Side-chain swaps in a minibinder against a DUF3168 protein

The target, a DUF3168 domain-containing protein from Lactobacillaceae, or possibly one domain of it: MTLSEWYEDAQAQLTADGLNPVFVQPDVKSTLPLVFVNVHVDSDMSSKTGTLSSVGQQVDIYDSIDTPPAEWEDFVRKVKWSLSKVTRWQSLTASNSIDTSMGDSTPLRRCMLIITLEGDY

The starting design, a minibinder of 71 residues: MIEFERIERIQDDALLIEVALEGKGYIFAQVILDKKGRPIKVNISEAEEEDMERLVRFFVETAREYVRENN

Modelled complex:
Amino acid sequence: MTLSEWYEDAQAQLTADGLNPVFVQPDVKSTLPLVFVNVHVDSDMSSKTGTLSSVGQQVDIYDSIDTPPAEWEDFVRKVKWSLSKVTRWQSLTASNSIDTSMGDSTPLRRCMLIITLEGDY
Amino acid sequence: MIEFERIERIQDDALLIEVALEGKGYIFAQVILDKKGRPIKVNISEAEEEDMERLVRFFVETAREYVRENN
């Protein structure tokens, strides 16, 4: 599975599961919760020696800081399940944080997923 | 305590399973099957090393039960 095929399949699966995938950098007007499928980051890493194939694919999940923690965790679980239907992965890791980089420094819930995929990349 | 949450066949040779691990949250695995439906590989989401052996055993047994019930 090529990287572009993965992004297309991820978009289709997340959309089918009702999870609001987006493909451009979100801003303060974006509808939350959302799943940012970050396409442009991978092209900048292609110039490094040999180790980039082990980094995996990055997907960012955002929601309001006001969303109750149980609802936030449920949304994150739904995203993980949806993406796990797209293709085989060797590993799936999640890092939760509070993000202030989107627009006016409003704090958001963020989960960074790193998915180490099987196949040609 | 490991509690089963859900299972789905995602490919002819792959099952997706989620469990709840008491005090540590939810763990996901993709269980790869051979042509006879027997588990041959378990790819597990992020989990602590101390839990890994019991998680692998649980995922393998859960996959075996699924295959038996869906023959």
């Amino acid at each position: 599975m090529t990287l572009s095929e993965w992004y297309e399949d991820a978009q289709a699966q997340l959309t089918a599961d009702g999870l609001n995938p987006v493909f451009v950098q979100p801003d303060v007007k974006s509808t939350l919760p959302l799943v940012f499928v970050n396409v442009h980051v991978d092209s900048d890493m292609s110039s490094k020696t040999g180790t980039l194939s082990s980094v995996g694919q990055q997907v960012d999940i955002y929601d309001s800081i006001d969303t109750p923690p149980a609802e936030w965790e449920d949304f994150v679980r739904k995203v993980k399940w949806s993406l796990s239907k797209v293709t085989r992965w060797q590993s799936l890791t999640a890092s939760n944080s509070i993000d202030t980089s989107m627009g006016d420094s409003t704090p958001l819930r963020r989960c960074m997923l790193i998915i180490t995929l099987e196949g040609d990349y | 305590m490991i509690e089963f949450e859900r299972i789905e066949r995602i490919q002819d040779d792959a099952l997706l399973i989620e469990v709840a691990l008491e005090g540590k949250g939810y763990i996901f695995a993709q269980v790869i099957l051979d042509k006879k439906g027997r588990p041959i590989k378990v790819n597990i989401s992020e989990a602590e090393e101390e839990d890994m052996e019991r998680l692998v055993r649980f995922f393998v047994e859960t996959a075996r039960e699924y295959v038996r019930e869906n023959n």

The site on the target runs from a helix (Arg77, Lys80, Trp81, Ser84, Lys85) through a loop (Thr87, Arg88, Trp89) into a strand (Gln90, Leu92, Thr93, Ala94). The binder meets it mainly with four strands and their adjoining loops. Every structure and binding effect described here is computed, not measured. Each variant is made from, and compared with, the best design so far, called the baseline.

What happens when the binder's arginine 6 goes to tyrosine and glutamine 30 to phenylalanine?

Prediction: The pair is expected to diminish binding, and the starting design remains the baseline. Gln30, on the third strand, hydrogen-bonds to the backbone of target Ser84, Thr87 and Trp89. Phenylalanine rests in the same area but cannot form those bonds. On the first strand, Tyr6 still touches target Trp81, while binder Glu8 and Ile10 lose contacts with the target helix. Either swap could be responsible.

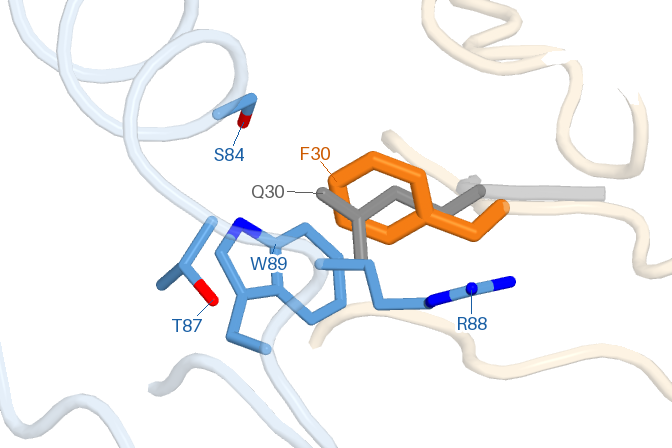
Glutamine 30 to phenylalanine beside target Ser84, Thr87, Arg88 and Trp89, with the old side chain gray, the new one orange and the target's residues blue. Here and below, any dashes link polar atoms that lie close in one sampled model; the text goes by what most predictions agree on, which may be fewer bonds.

What about glutamine 30 to asparagine, alone?

Prediction: This variant is far more likely to bind, by the model, and becomes the baseline. The shorter amide keeps the hydrogen bond to the backbone of target Trp89 and gives up those to Ser84 and Thr87. Elsewhere, binder Gln11 gains a hydrogen bond to target Thr87, and binder Tyr26 gains one to target Arg77. Binder Glu8 trades its bond to target Trp81 for contact with Lys85. A shorter side chain may let the surrounding strands settle better against the target.

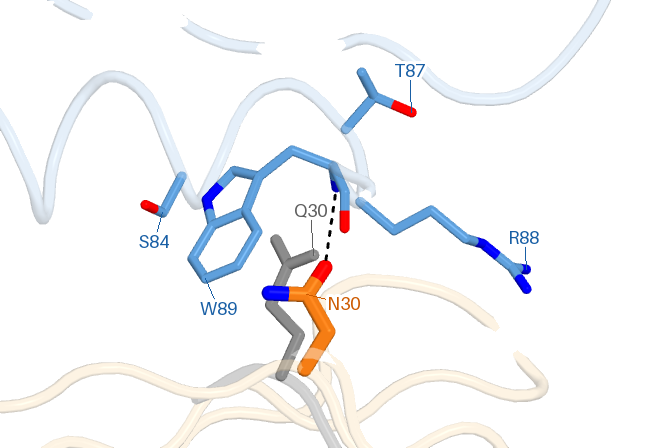
Glutamine 30 to asparagine, with target Ser84, Thr87, Arg88 and Trp89.

How does the binder fare with phenylalanine 28 to leucine?

Prediction: The swap is predicted to boost binding and is carried forward. From the third strand, both side chains lie against target Lys80, Trp81 and Trp89. The tryptophan rings and the lysine's carbon chain offer a nonpolar surface, which the smaller leucine may fit more comfortably, although the contact partners are unchanged.

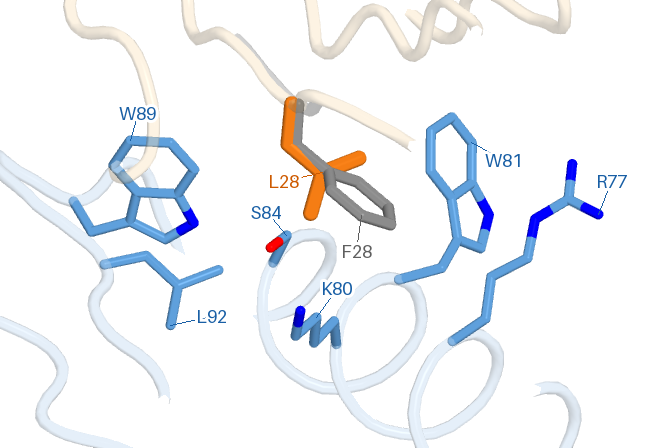
Phenylalanine 28 to leucine among target Arg77, Lys80, Trp81, Ser84, Trp89 and Leu92.

What does tyrosine 26 to tryptophan do on the same strand?

Prediction: The model finds it harmless but no better, so the baseline keeps Tyr26. Tyrosine both leans on target Arg77 and hydrogen-bonds to it, while tryptophan only leans on it. Aromatic rings often stack well with arginine, and the broader ring may make up for the missing bond.

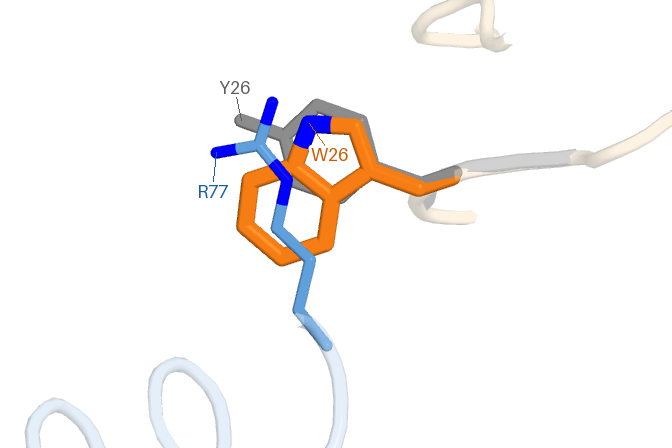
Tyrosine 26 to tryptophan next to target Arg77.

And tyrosine 26 to glutamate, together with alanine 29 to methionine?

Prediction: This combination is predicted to be harmful and is dropped. Glu26 touches target Arg77, but despite their opposite charges no salt bridge forms. The tyrosine's hydrogen bond is lost, as is the salt bridge from binder Glu5 to that arginine. Binder position 29 only grazes target Trp89 before and after. A poorer hold on Arg77 is a plausible cause, though the methionine may contribute.

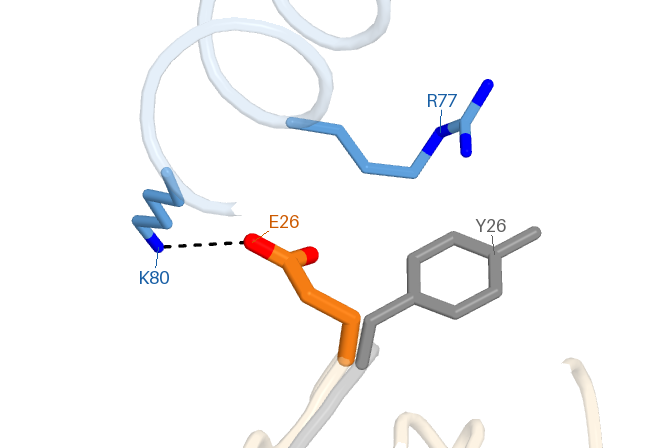
Tyrosine 26 to glutamate, with target Arg77 and Lys80.

What follows from isoleucine 44 to lysine, on the binder's fourth strand?

Prediction: Modelled binding stays about the same, and the baseline stands. Isoleucine only brushes target Trp89, and lysine brushes Trp89 and Ser91. Binder Asn30 loses its close fit against Trp89, with no evident cost. Position 44 seems peripheral enough to accept this charged side chain.

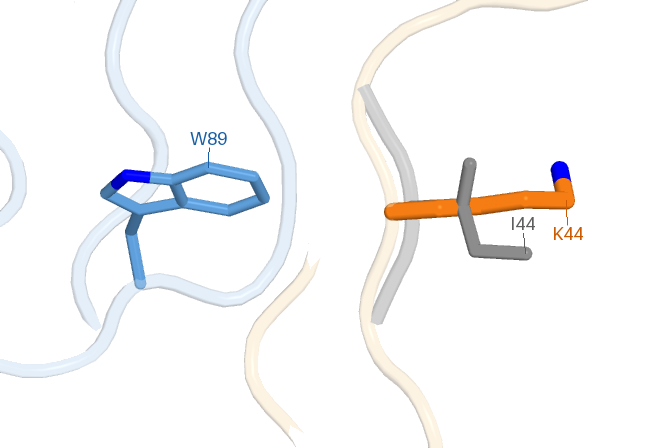
Isoleucine 44 to lysine near target Trp89.

How does leucine 16 to serine, on the second strand, turn out?

Prediction: By the model, the variant is less likely to bind, so Leu16 stays. Leucine spans Trp81, Ser84 and Lys85 of the target helix. Serine still touches Trp81 and hydrogen-bonds to Ser84, and binder Glu8 gains a salt bridge to target Lys85, while binder Ser45 loses contact with target Leu92. The new polar bonds probably fail to repay the loss of nonpolar bulk, since polar groups must give up water to pair.

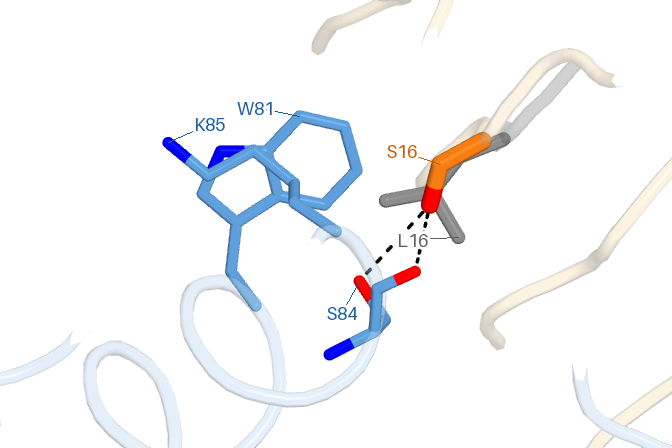
Leucine 16 to serine, with target Trp81, Ser84 and Lys85.

What is the effect of arginine 6 to valine?

Prediction: Valine is predicted to diminish binding and is not kept. Binder Arg6 lies against target Trp81, close to the like charge of target Arg77. Valine removes that apparent repulsion and still touches Trp81, so the contacts alone do not explain the result. Arginine may cover the ring in a way valine cannot.

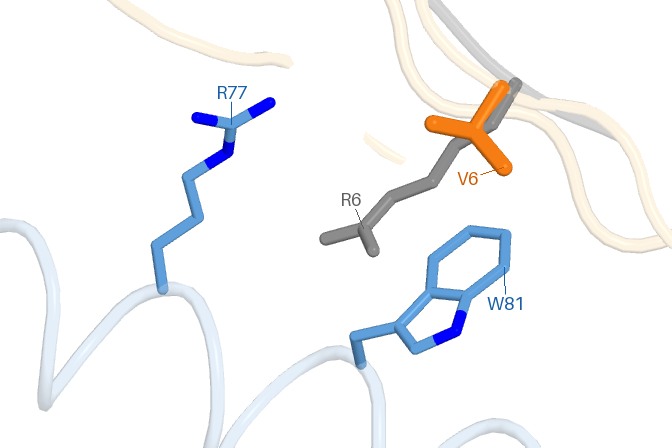
Arginine 6 to valine beside target Arg77 and Trp81.

Further along the first strand, what comes of glutamate 8 to methionine?

Prediction: The swap is computed to be neutral, and the baseline retains Glu8. Both side chains rest against target Trp81 and Lys85, which suggests that reach matters more here than charge. Binder Lys41 gains a salt bridge to target Glu118, while binder Ile10 loses touch with target Lys85.

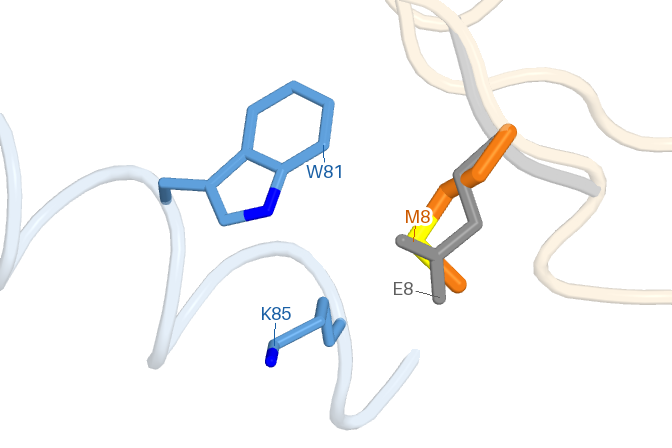
Glutamate 8 to methionine, with target Trp81 and Lys85.

What if the binder's methionine 1 goes to serine and valine 56 to threonine?

Prediction: Together they are predicted to be helpful, and both enter the baseline. Position 1 is at the tip of the chain and position 56 is in the binder's helix. Neither makes lasting contact with the target before or after, so the interface offers no explanation. Both swaps add polarity and might act through the binder's own fold, but neither can be credited separately.

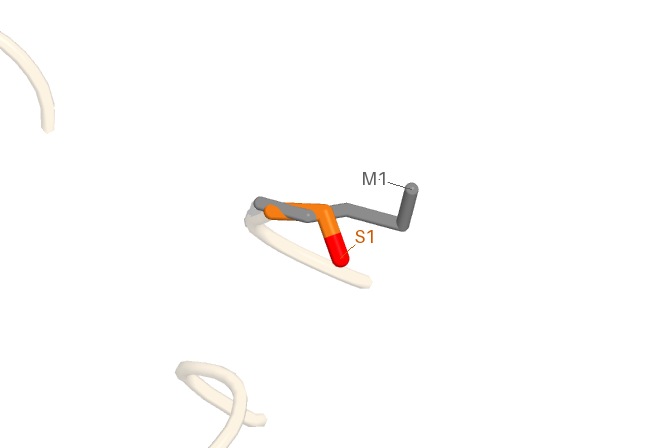
Methionine 1 to serine, with no target residue near enough to be drawn.

How does glutamate 46 to aspartate compare?

Prediction: Expected binding is essentially unchanged, and Glu46 remains. In this binder loop, either residue forms a backbone-to-backbone hydrogen bond with target Leu92, sits against Thr93 and bonds to the backbone of Ala94. The shorter acid appears able to do the same job.

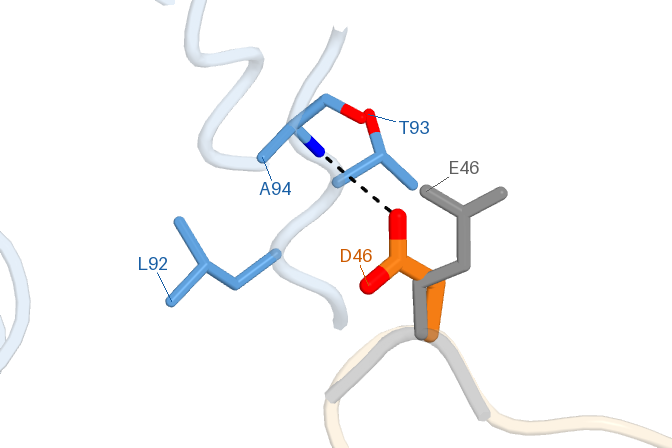
Glutamate 46 to aspartate alongside target Leu92, Thr93 and Ala94.

What about asparagine 30 to glutamine, combined with asparagine 43 to histidine?

Prediction: The model makes this variant less likely to bind, and both asparagines stay. Gln30 recovers its original bonds to the target backbone, while the bonds from binder Gln11 to target Thr87 and from binder Tyr26 to target Arg77 disappear. On the fourth strand, His43 reaches target Glu118 but lacks the asparagine's hydrogen bond to the backbone of target Trp89. The earlier single swap at position 30 suggests that glutamine bears some of the cost, leaving the histidine's share unknown.

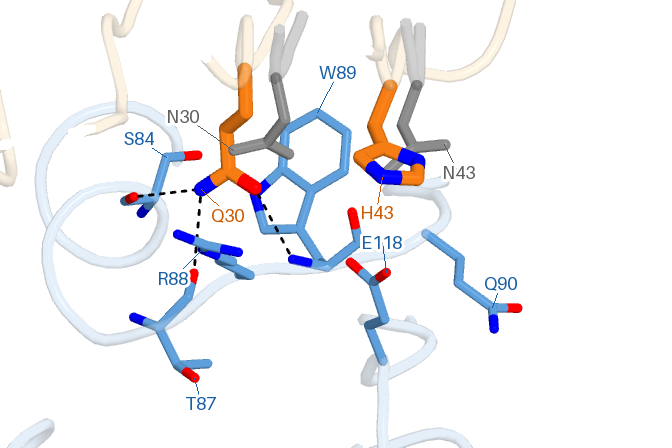
Asparagine 30 to glutamine and asparagine 43 to histidine, with target Ser84, Thr87, Arg88, Trp89, Gln90 and Glu118.

What does serine 45 to valine do, in the loop after the fourth strand?

Prediction: It is predicted to be harmful, and the baseline holds. Serine touches target Leu92, and valine adds contact with Trp89. However, neighbouring binder Glu46 loses its backbone pairing with Leu92, and binder Leu16 and Asn30 lose touch with target Lys85 and Arg88, respectively. The branched side chain may push the loop out of line with the target strand.

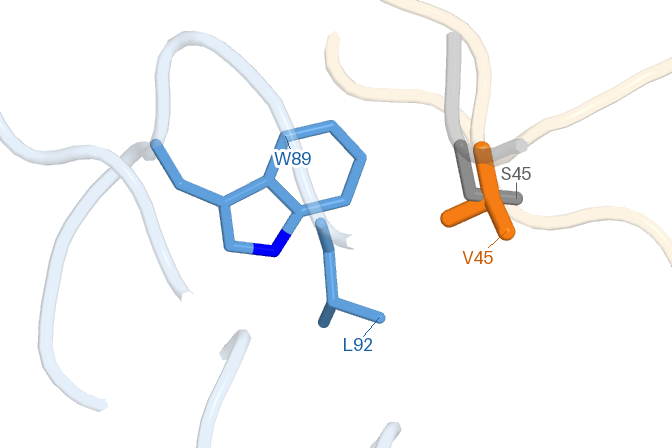
Serine 45 to valine near target Trp89 and Leu92.

How do glutamine 11 to tyrosine and isoleucine 44 to glutamate fare together?

Prediction: Diminished binding is expected, so neither is carried forward. Gln11, on the first strand, hydrogen-bonds to target Thr87 and Arg88. Tyrosine lies against them and bonds to the backbone of target Val86 instead. Glu44 stays at the fringe of the interface, but adjacent binder Asn43 loses its bond to the backbone of target Trp89. Disturbed bonding to the target loop may explain the result, with either swap contributing.

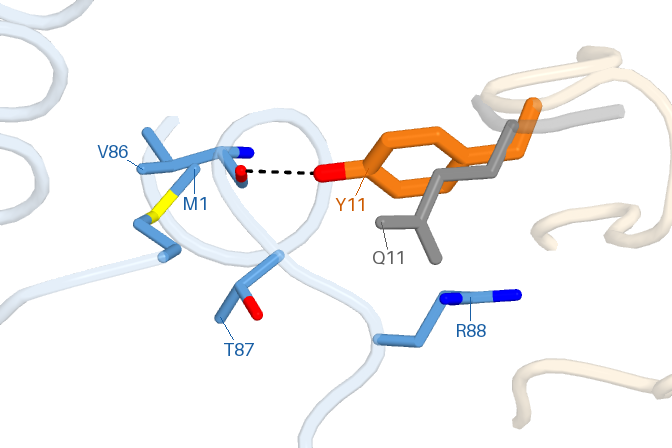
Glutamine 11 to tyrosine, with the target's Met1, Val86, Thr87 and Arg88.

What results from alanine 29 to arginine plus lysine 41 to arginine?

Prediction: This variant is far less likely to bind, by the model, and is set aside. Position 41, on the fourth strand, exchanges a hydrogen bond to target Gln90 for a salt bridge with Glu118. Arg29, like alanine, hardly reaches target Trp89. Binder Gln11 loses its bond to target Arg88, and binder Leu16 and Ser45 also lose contacts. A bulky residue at 29 might strain the binder's fold, which would fit the earlier methionine variant too, but that position is never changed alone.

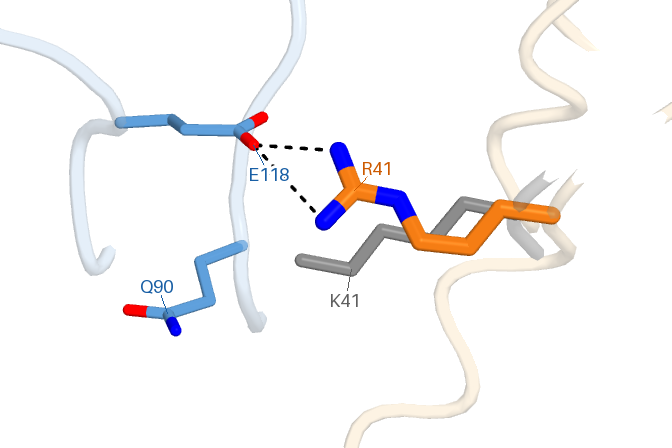
Lysine 41 to arginine, with target Gln90 and Glu118.

What happens with arginine 6 to methionine?

Prediction: The swap is predicted to diminish binding, and Arg6 is retained. Methionine keeps contact with target Trp81 and removes the like charge near Arg77. Binder Glu8 and Gln11 gain hydrogen bonds to the target helix, but the bonds from Gln11 to target Thr87 and from binder Tyr26 to target Arg77 are lost. Since neither valine nor this longer nonpolar chain replaces arginine, its charged end may matter, perhaps by attracting the tryptophan ring or organizing nearby binder glutamates.

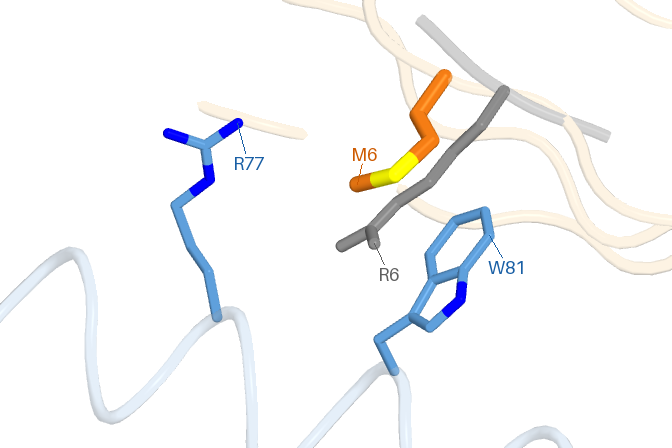
Arginine 6 to methionine beside target Arg77 and Trp81.

The best design overall carries methionine 1 to serine, phenylalanine 28 to leucine, glutamine 30 to asparagine and valine 56 to threonine. By the model it is far more likely to bind than the starting design, and its interface is predicted with confidence.

Its sequence: SIEFERIERIQDDALLIEVALEGKGYILANVILDKKGRPIKVNISEAEEEDMERLTRFFVETAREYVRENN

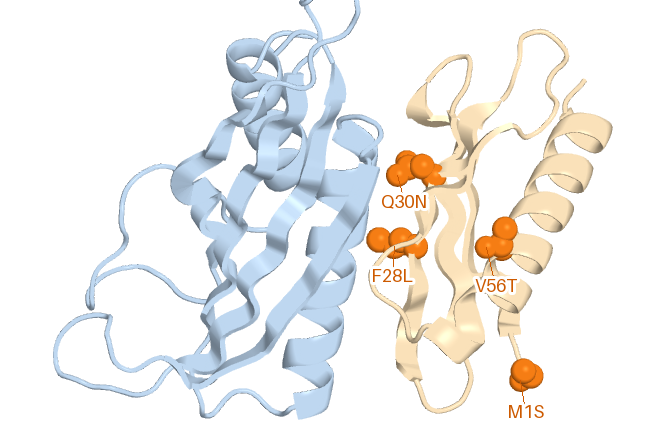
The whole final complex, with the target pale blue, the binder pale orange and the side chains that differ from the start as orange spheres.

Against the target helix, the predictions favor medium-sized nonpolar side chains, binder Leu16 and Leu28, around target Trp81. They also favor keeping binder Arg6 on that ring despite the like charge nearby. Target Arg77 is met by the binder's acidic Glu5 and Glu18 and by an aromatic residue at 26, either tyrosine or tryptophan.

Along the target loop and strand, the predictions favor polar groups of suitable length. Asparagine at binder position 30 is the clearest preference. Binder Gln11 and Asn43 add hydrogen bonds to the loop, and binder Asp13 pairs with target Arg88. A small serine at 45 and either acid at 46 preserve backbone pairing with target Leu92. Away from the interface, binder Ser1 and Thr56 are favored as a pair, for reasons the contacts do not show.

The model tolerates methionine at binder position 8 and lysine at 44. It argues against serine at 16, valine at 45, nonpolar replacements at 6, the longer glutamine at 30 and, most strongly, arginines at 29 and 41 together. Several disfavored variants gain a hydrogen bond or salt bridge, so weigh any new contact against what the rest of the interface gives up.